# Designing a minibinder for an archaeal HTH arsR-type domain protein

The target is an HTH arsR-type domain-containing protein from Archaea.

Target sequence: MADTFDREKVVDCMFDPVTSSILAELEDGEKTCSSLAQQASISESEVLERLSYLIEHEFIIKNTDGETTLSANSEKLSSIVESGDNFDETISSLEKMDSYLN

Starting binder sequence: NNFSLKKLASYMLKFLKSFFRYLIKKAKKSKTKVRKKIERQAKEALKIVEELEEEGELSEKQREKLIELLEFLYNLSGKKNVEVILNILKN

The two are predicted to dock like this:
Amino acid sequence: MADTFDREKVVDCMFDPVTSSILAELEDGEKTCSSLAQQASISESEVLERLSYLIEHEFIIKNTDGETTLSANSEKLSSIVESGDNFDETISSLEKMDSYLN
Amino acid sequence: NNFSLKKLASYMLKFLKSFFRYLIKKAKKSKTKVRKKIERQAKEALKIVEELEEEGELSEKQREKLIELLEFLYNLSGKKNVEVILNILKN
Repeated sequence: MADTFDREKVVDCMFDPVTSSILAELEDGEKTCSSLAQQASISESEVLERLSYLIEHEFIIKNTDGETTLSANSEKLSSIVESGDNFDETISSLEKMDSYLN
Repeated sequence: NNFSLKKLASYMLKFLKSFFRYLIKKAKKSKTKVRKKIERQAKEALKIVEELEEEGELSEKQREKLIELLEFLYNLSGKKNVEVILNILKN
């Protein structure tokens, strides 16, 4: 059964300043929730809250076998941002501005 | 100061490459003055991003040029993704 998720909500999480710093730390591999919290200067509960949607949809894998650890599904995260379909608005805005000034 | 690749998550690097490749592709479909400018700037930005990926860092001049292009795009689109990357590049 296919997992359904809100792509825009995932992008919003990935590009939240605090969340993105946590995701960057996970690029080095699995990390304890406590180490991520310490590095981000937030509580462990806030780490889990900020990542909750990503954990729910398996962009982040939480392991509670002992101390809580988190790891990133880097391929799934990358697939979200590799679409270029939202960029036409930028080009249209630039063309409108150039037409007006010339 | 040189900008280190370590400050960017890998998906942000992939986002930048996809974004600039998309701009180049779309700009080539029209010969308007604005699209030719976008194509040139996107090609330069893509080269800078590829050098960051290959060398692991950007010179101050490369960093400033990339910031300049991204500020322009942010001012026109207001995209949060561009704002976040821009703030990382500036700090």

However plausible, the structures and binding effects described here are computed predictions, not measurements.

## Binder helices 2 and 4

Candidate 1: does the R35S variant still hold onto the target as well as before?

Result: Yes, about as well, by prediction. Arg35, in binder helix 2, forms a salt bridge with target Glu95, whereas the short serine makes no lasting contact. The bridge therefore seems to add little. The starting design remains the running best.

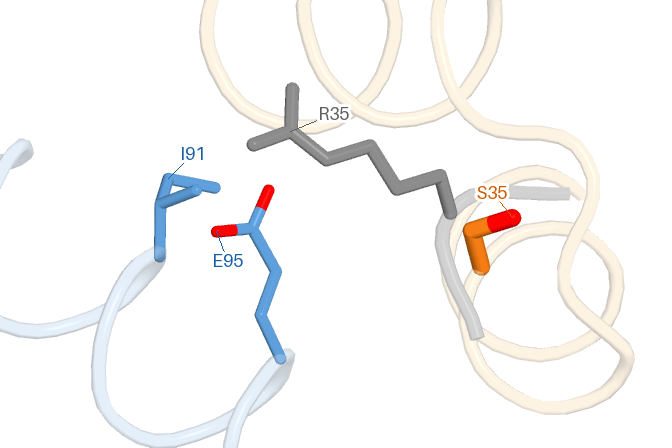
R35S near target Ile91 and Glu95, with the old side chain gray, the new one orange and target residues blue. Each close-up shows one of several predicted models, with close polar atoms joined by dashes; a bond that most other predictions lack is treated as absent in the text.

Candidate 2: should R35F be avoided?

Result: No, it greatly boosts predicted binding. Phenylalanine gives up the salt bridge but lies against target Leu94, Glu95 and Asp98. Its broad ring probably shields the leucine and the carbon portions of the acidic side chains from water. Elsewhere, binder Ser77 gains a hydrogen bond to target Thr90, and binder Lys79 a salt bridge with target Glu89. R35F is carried forward.

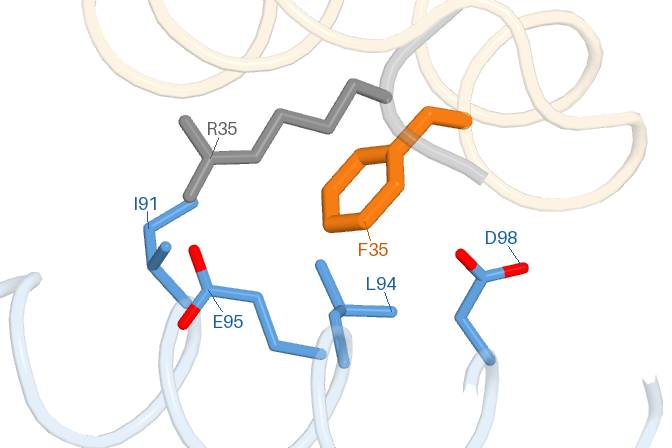
R35F beside target Ile91, Leu94, Glu95 and Asp98.

Candidate 3: does N81Q strengthen how the binder holds onto the target?

Result: Yes, modelled binding is stronger. In binder helix 4, Asn81 touches only target Phe15. Glutamine keeps that contact, reaches target Val11 and hydrogen-bonds to target Asp12. One extra methylene group apparently brings the amide within reach of the acid. N81Q joins the running best.

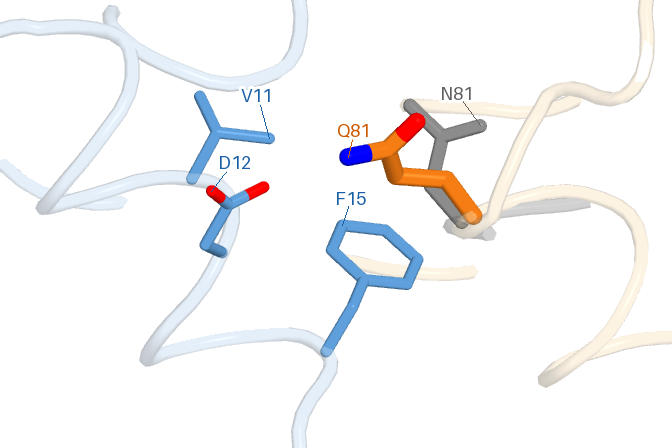
N81Q with target Val11, Asp12 and Phe15.

## Binder helix 1 and the region around positions 79 and 81

Candidate 4: do A9L and Y11D together help or hurt?

Result: They hurt predicted binding severely. In the running best, binder loop residue Ala9 touches target Ala24. Tyr11, in binder helix 1, nestles against target Met14, Leu23 and Val81. The variant cannot be placed reliably on the target, so its contacts are unknown. A charged aspartate in that hydrophobic patch is a likely cause, but the larger leucine may also contribute. Neither mutation is kept.

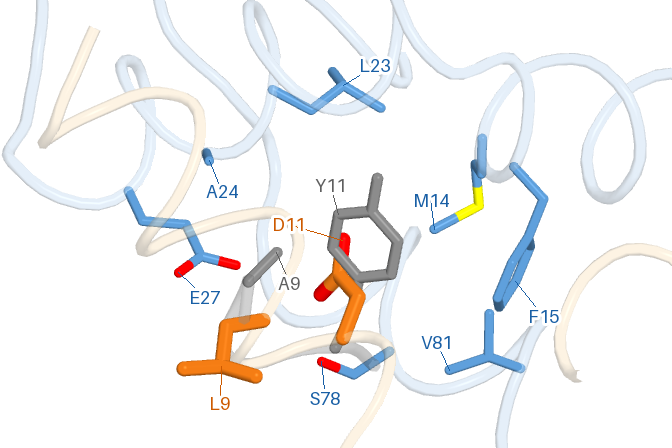
Y11D and A9L laid onto the earlier design's pose, near target Met14, Leu23, Ala24 and Val81.

Candidate 5: does the Q81E variant hold on as well as the running best?

Result: No, it is predicted to hold on far less well. Glutamate still touches target Val11 and Phe15, but its hydrogen bond goes to target Asn86 instead of Asp12. Although shaped like glutamine, it lacks the amide's hydrogen-bond donor, and its negative charge probably repels the aspartate. The binder keeps Gln81.

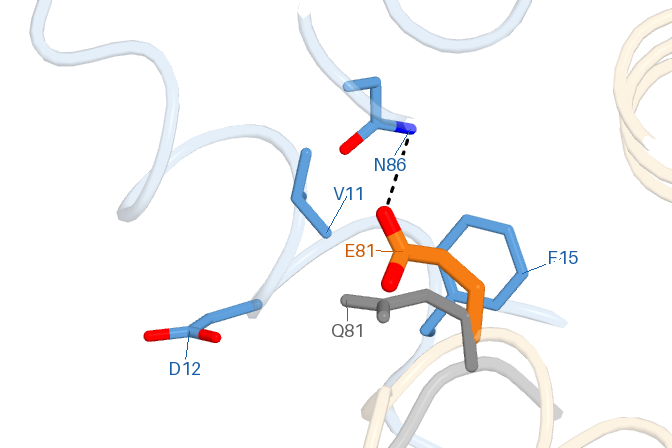
Q81E among target Val11, Asp12, Phe15 and Asn86.

Candidate 6: should K79N be avoided?

Result: Not necessarily; it is computed to be neutral. Binder Lys79, in the loop before helix 4, now hydrogen-bonds to the backbone of target Asn86, and asparagine does the same. Lysine's length and charge seem dispensable here. The running best is unchanged.

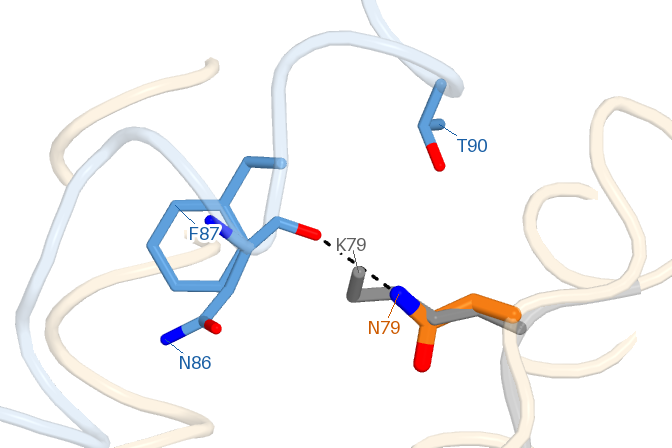
K79N near target Asn86, Phe87 and Thr90.

Candidate 7: does S18Y strengthen the binder's hold?

Result: No, predicted binding gets weaker. Ser18, in binder helix 1, sits against target Glu82 and Phe87. Tyrosine adds contact with target Ser83 and a hydrogen bond to the backbone of target Gly84, but binder Gln81 loses its bond to target Asp12. Making room for the ring may shift the binder at a cost that outweighs the local gains. Serine stays.

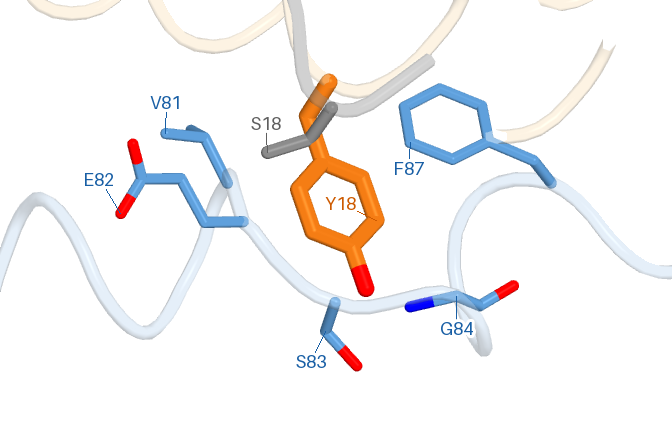
S18Y with target Glu82, Ser83, Gly84 and Phe87.

Candidate 8: do Y11F and F15Y together help or hurt?

Result: They help modelled binding. Both lie in binder helix 1. Without its hydroxyl, position 11 loses a hydrogen bond to the backbone of target Met14, yet it keeps its hydrophobic neighbours and adds target Phe15 and Ser20. Binder Tyr15 retains the old ring's contacts with target Phe15, Val81 and Phe87, and also reaches target Asn86. The rings may fit this largely nonpolar surface better, though neither mutation can be credited alone. Both are carried forward.

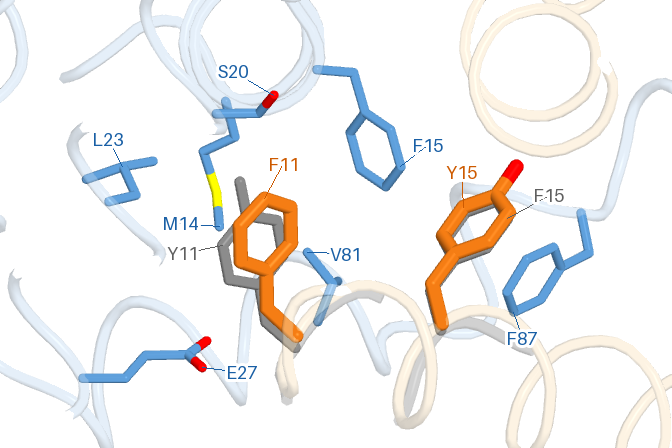
Y11F and F15Y against target Met14, Phe15, Ser20, Leu23, Val81 and Phe87.

## The binder's loops and the surfaces around target Leu94 and Phe15

Candidate 9: with T32W and K79R, does the binder hold on as well as before?

Result: No, its predicted hold is much weaker. Binder loop residue Thr32 hydrogen-bonds to target Asp98. Tryptophan bonds to it through the backbone instead and also touches target Met97. Binder Lys79 only grazes the target at this stage, while arginine bonds to the backbone of target Asn86. Meanwhile, binder Tyr22 loses its hydrogen bond to target Asp88, and binder Val34 parts from target Asp98. The added bulk may unsettle these contacts, but either mutation could be responsible. Both are dropped.

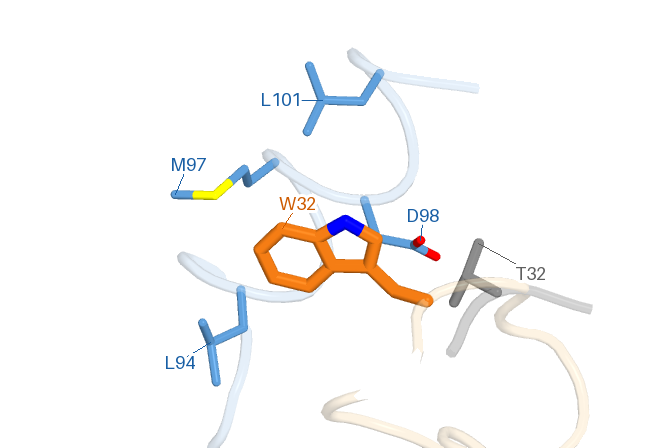
T32W near target Leu94, Met97, Asp98 and Leu101.

Candidate 10: should L76G be avoided?

Result: Yes, computed binding drops. Leu76, in binder helix 3, rests on target Ser93 and Leu94 and makes a backbone hydrogen bond to that serine. Glycine keeps none of this, and binder Phe72 also loses touch with target Leu94. Removing the side chain probably leaves a gap, and glycine's flexibility may loosen the helix. Leucine stays.

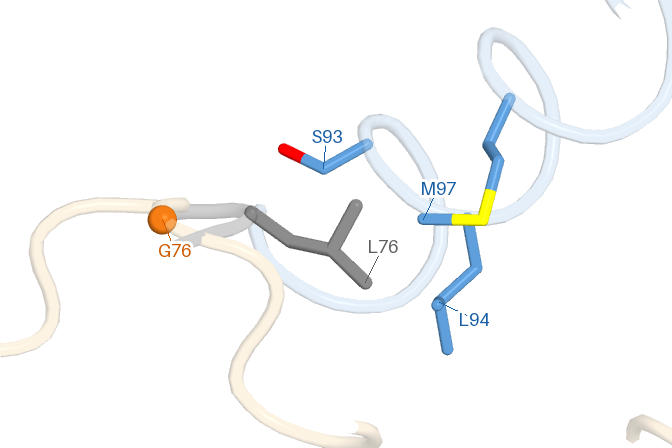
L76G opposite target Ser93, Leu94 and Met97.

Candidate 11: does Q81M strengthen the binder's grip?

Result: No, predicted binding gets far weaker. Methionine preserves contact with target Val11 and Phe15 and adds Asn86, but cannot replace the hydrogen bond to target Asp12. Binder Met12 also loses contact with target Phe15. Taken with asparagine and glutamate, this suggests that position 81 needs both reach and a hydrogen-bond donor. Glutamine is retained.

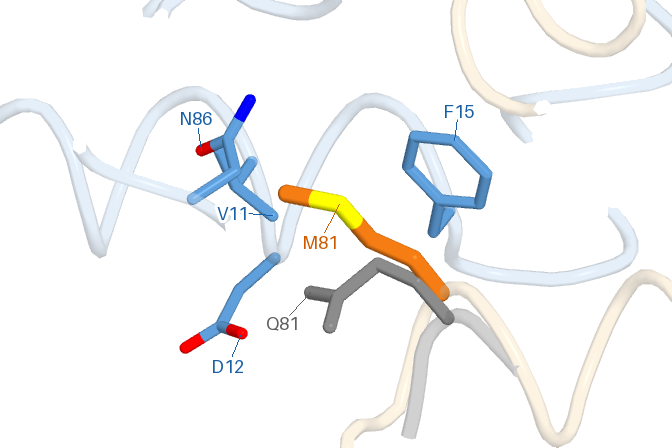
Q81M with target Val11, Asp12, Phe15 and Asn86.

Candidate 12: does F19M help or hurt?

Result: Neither, in the prediction. Phe19, in binder helix 1, touches target Phe87 and Thr90, while methionine reaches only Phe87. Hydrogen bonds from binder helix 3 to target Ser93 and Thr90 also disappear, at no evident cost. A flexible hydrophobic side chain seems an adequate substitute, but the running best keeps phenylalanine.

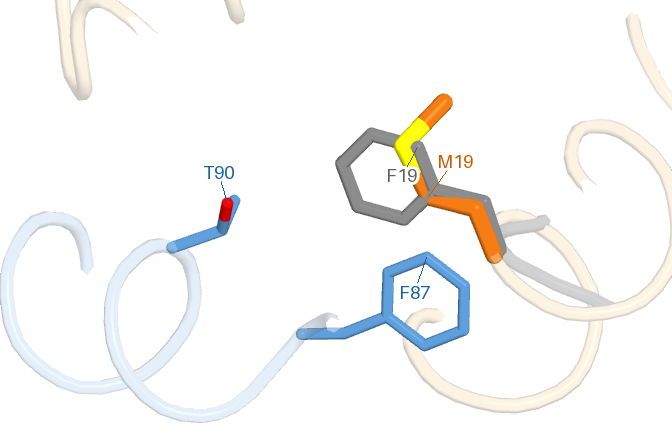
F19M beside target Phe87 and Thr90.

Candidate 13: does the variant with S77H and Q81F still hold on as well?

Result: No, it is expected to hold on less well. Ser77, in binder helix 3, hydrogen-bonds to target Thr90, whereas histidine leans on target Glu89. Phenylalanine at binder position 81 meets target Phe15 and Phe87 but gives up Val11 and the bond to Asp12. That loss fits the other results at position 81, although the two mutations are not separated here. Neither is kept.

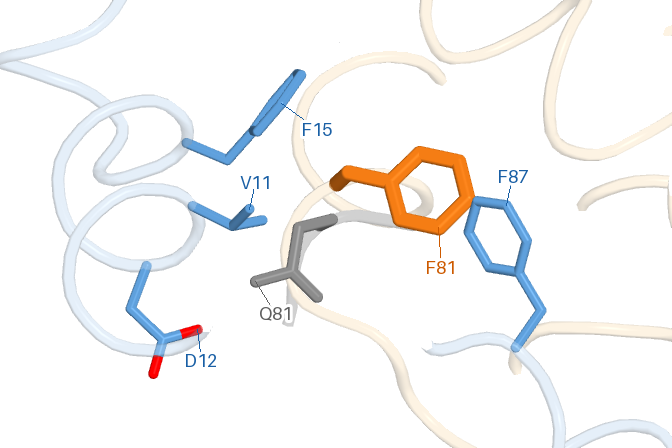
Q81F among target Val11, Asp12, Phe15 and Phe87.

Candidate 14: should I38H be avoided?

Result: Not necessarily; predicted binding is about the same. Ile38, in binder helix 2, lies against target Leu94, which histidine only brushes. New contacts from binder Leu23 to target Ile91, and from binder Leu73 and Leu76 to target Thr90, may compensate. The running best stands.

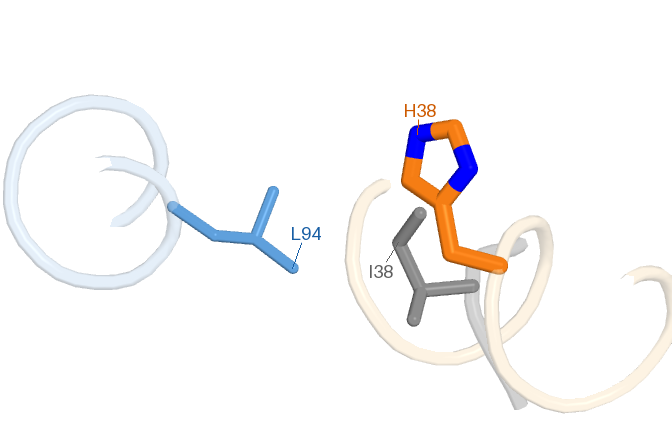
I38H next to target Leu94.

Candidate 15: does F72V strengthen the hold on the target?

Result: No, modelled binding weakens. Phe72, in binder helix 3, spans target Leu94 and Met97, and valine makes no stable contact. Nearby, binder Leu76 loses its hold on target Ser93. Valine is hydrophobic too, but appears too short to cover this patch. Phenylalanine stays.

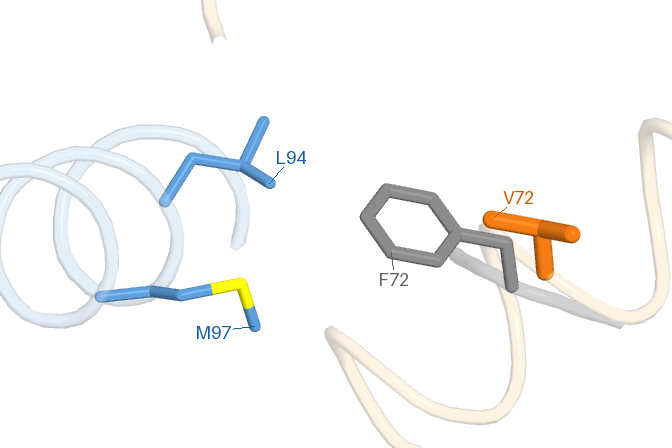
F72V facing target Leu94 and Met97.

## Along the target from Ser78 to Asp98

Candidate 16: does K79N help or hurt now that the binder carries Phe11 and Tyr15?

Result: Neither, according to the prediction. Binder Lys79 only skims target Asn86, Glu89 and Thr90, and asparagine skims just Asn86. There seems to be little interaction to lose, and the mutation is not adopted.

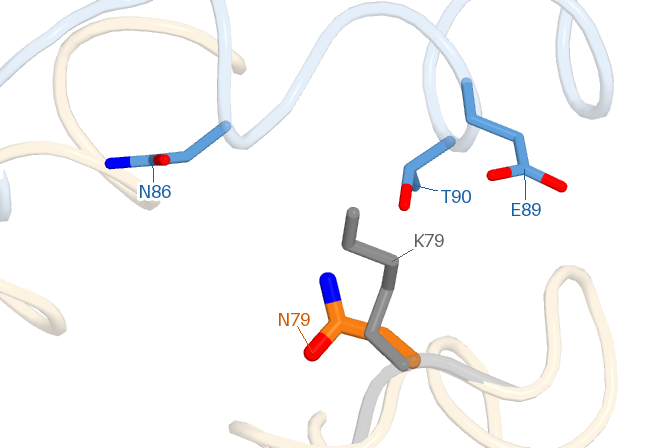
K79N near target Asn86, Glu89 and Thr90.

Candidate 17: with K14Y and S18E, does the binder hold on as well as before?

Result: No, its computed hold is far weaker. Lys14, in binder helix 1, hydrogen-bonds to target Ser78 and touches Glu82. Tyrosine lies against target Val81 and Glu82 without that bond. Glutamate at binder position 18 loses serine's contact with target Glu82 and scarcely reaches Phe87. Removing a positive charge and adding a negative one near Glu82 is plausibly unfavorable, though each mutation's share is unknown. Both are dropped.

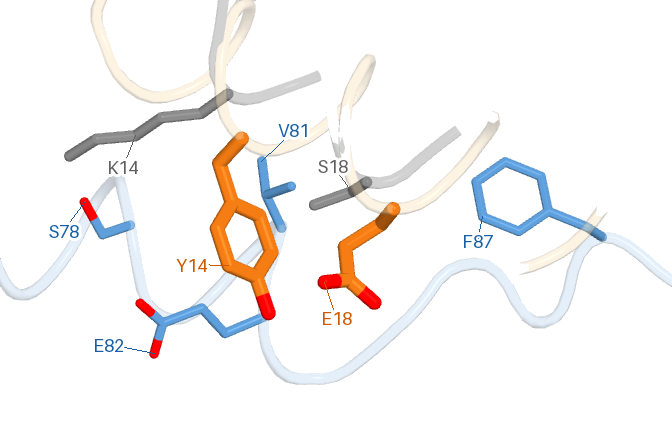
K14Y and S18E with target Ser78, Val81, Glu82 and Phe87.

Candidate 18: should F35I be avoided?

Result: Yes, predicted binding drops sharply. Isoleucine still touches target Leu94 and Glu95 but, unlike binder Phe35, misses target Asp98. Since arginine also does much worse than phenylalanine, and serine only matches arginine, the ring's reach and flat shape probably matter beyond hydrophobicity alone. The binder keeps Phe35.

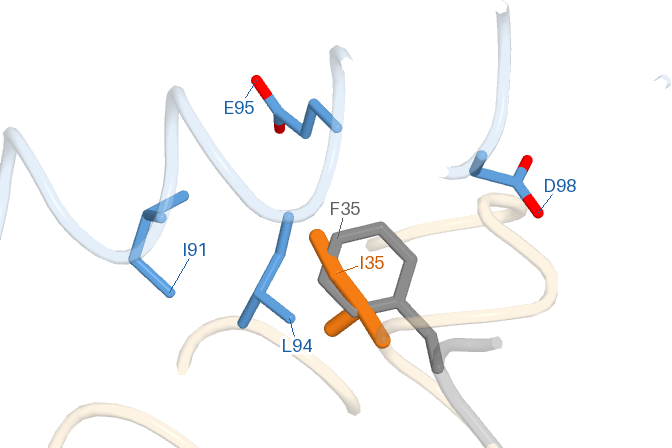
F35I beside target Ile91, Leu94, Glu95 and Asp98.

Candidate 19: do S18I and K26I strengthen the binder's hold?

Result: No, modelled binding gets much weaker. Both positions in binder helix 1 keep their partners: target Glu82 and Phe87 for position 18, and target Ile91 for position 26. These local contacts do not explain the drop. Farther away, binder Phe11 loses target Ser20 and its backbone bond to target Glu27, and binder Lys14 trades its bond to target Ser78 for a salt bridge with Glu82. The helix may have shifted. Neither mutation is kept.

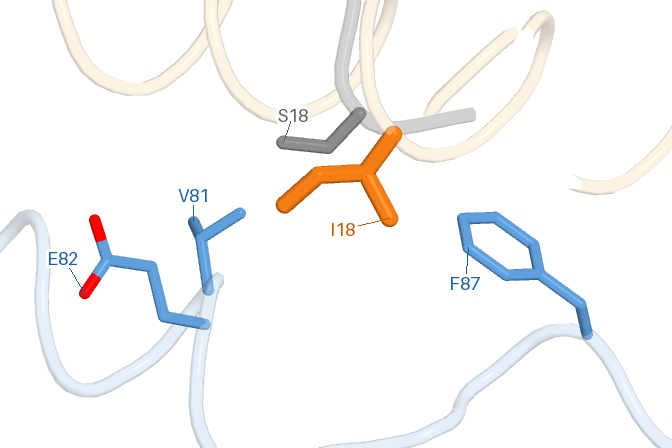
S18I near target Val81, Glu82 and Phe87.

## The whole interface

The best design overall is candidate 8, which carries Y11F, F15Y, R35F and N81Q. It is predicted to bind far better than the starting design, and its interface is modelled with confidence.

Final binder sequence: NNFSLKKLASFMLKYLKSFFRYLIKKAKKSKTKVFKKIERQAKEALKIVEELEEEGELSEKQREKLIELLEFLYNLSGKKQVEVILNILKN

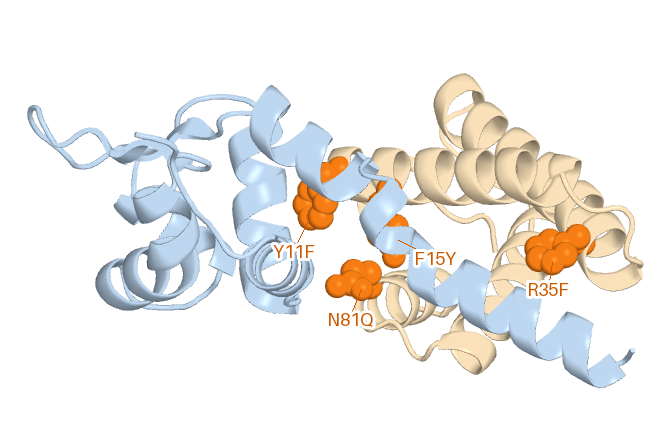
The final complex, with the target pale blue, the binder pale orange and side chains that differ from the start as orange spheres.

The predictions favor a binder that covers two hydrophobic regions. Around target Met14, Phe15, Leu23, Val81 and Phe87, they favor the binder's aromatic pair Phe11 and Tyr15. Around target Leu94 and Met97, they favor a ring at binder position 35, supported by large nonpolar side chains at 72 and 76. The clearest polar preference is glutamine at binder position 81, which can donate a hydrogen bond to target Asp12. A small serine is favored at binder position 18, while positions 19, 38 and 79 tolerate the single mutations tried.

The predictions argue against shortening binder residues 72 or 76, replacing binder Phe35 or Gln81, or putting a bulky ring at 18. Paired mutations also suggest, less certainly, avoiding acidic side chains at binder positions 11 and 18 and added bulk in both loops at 32 and 79.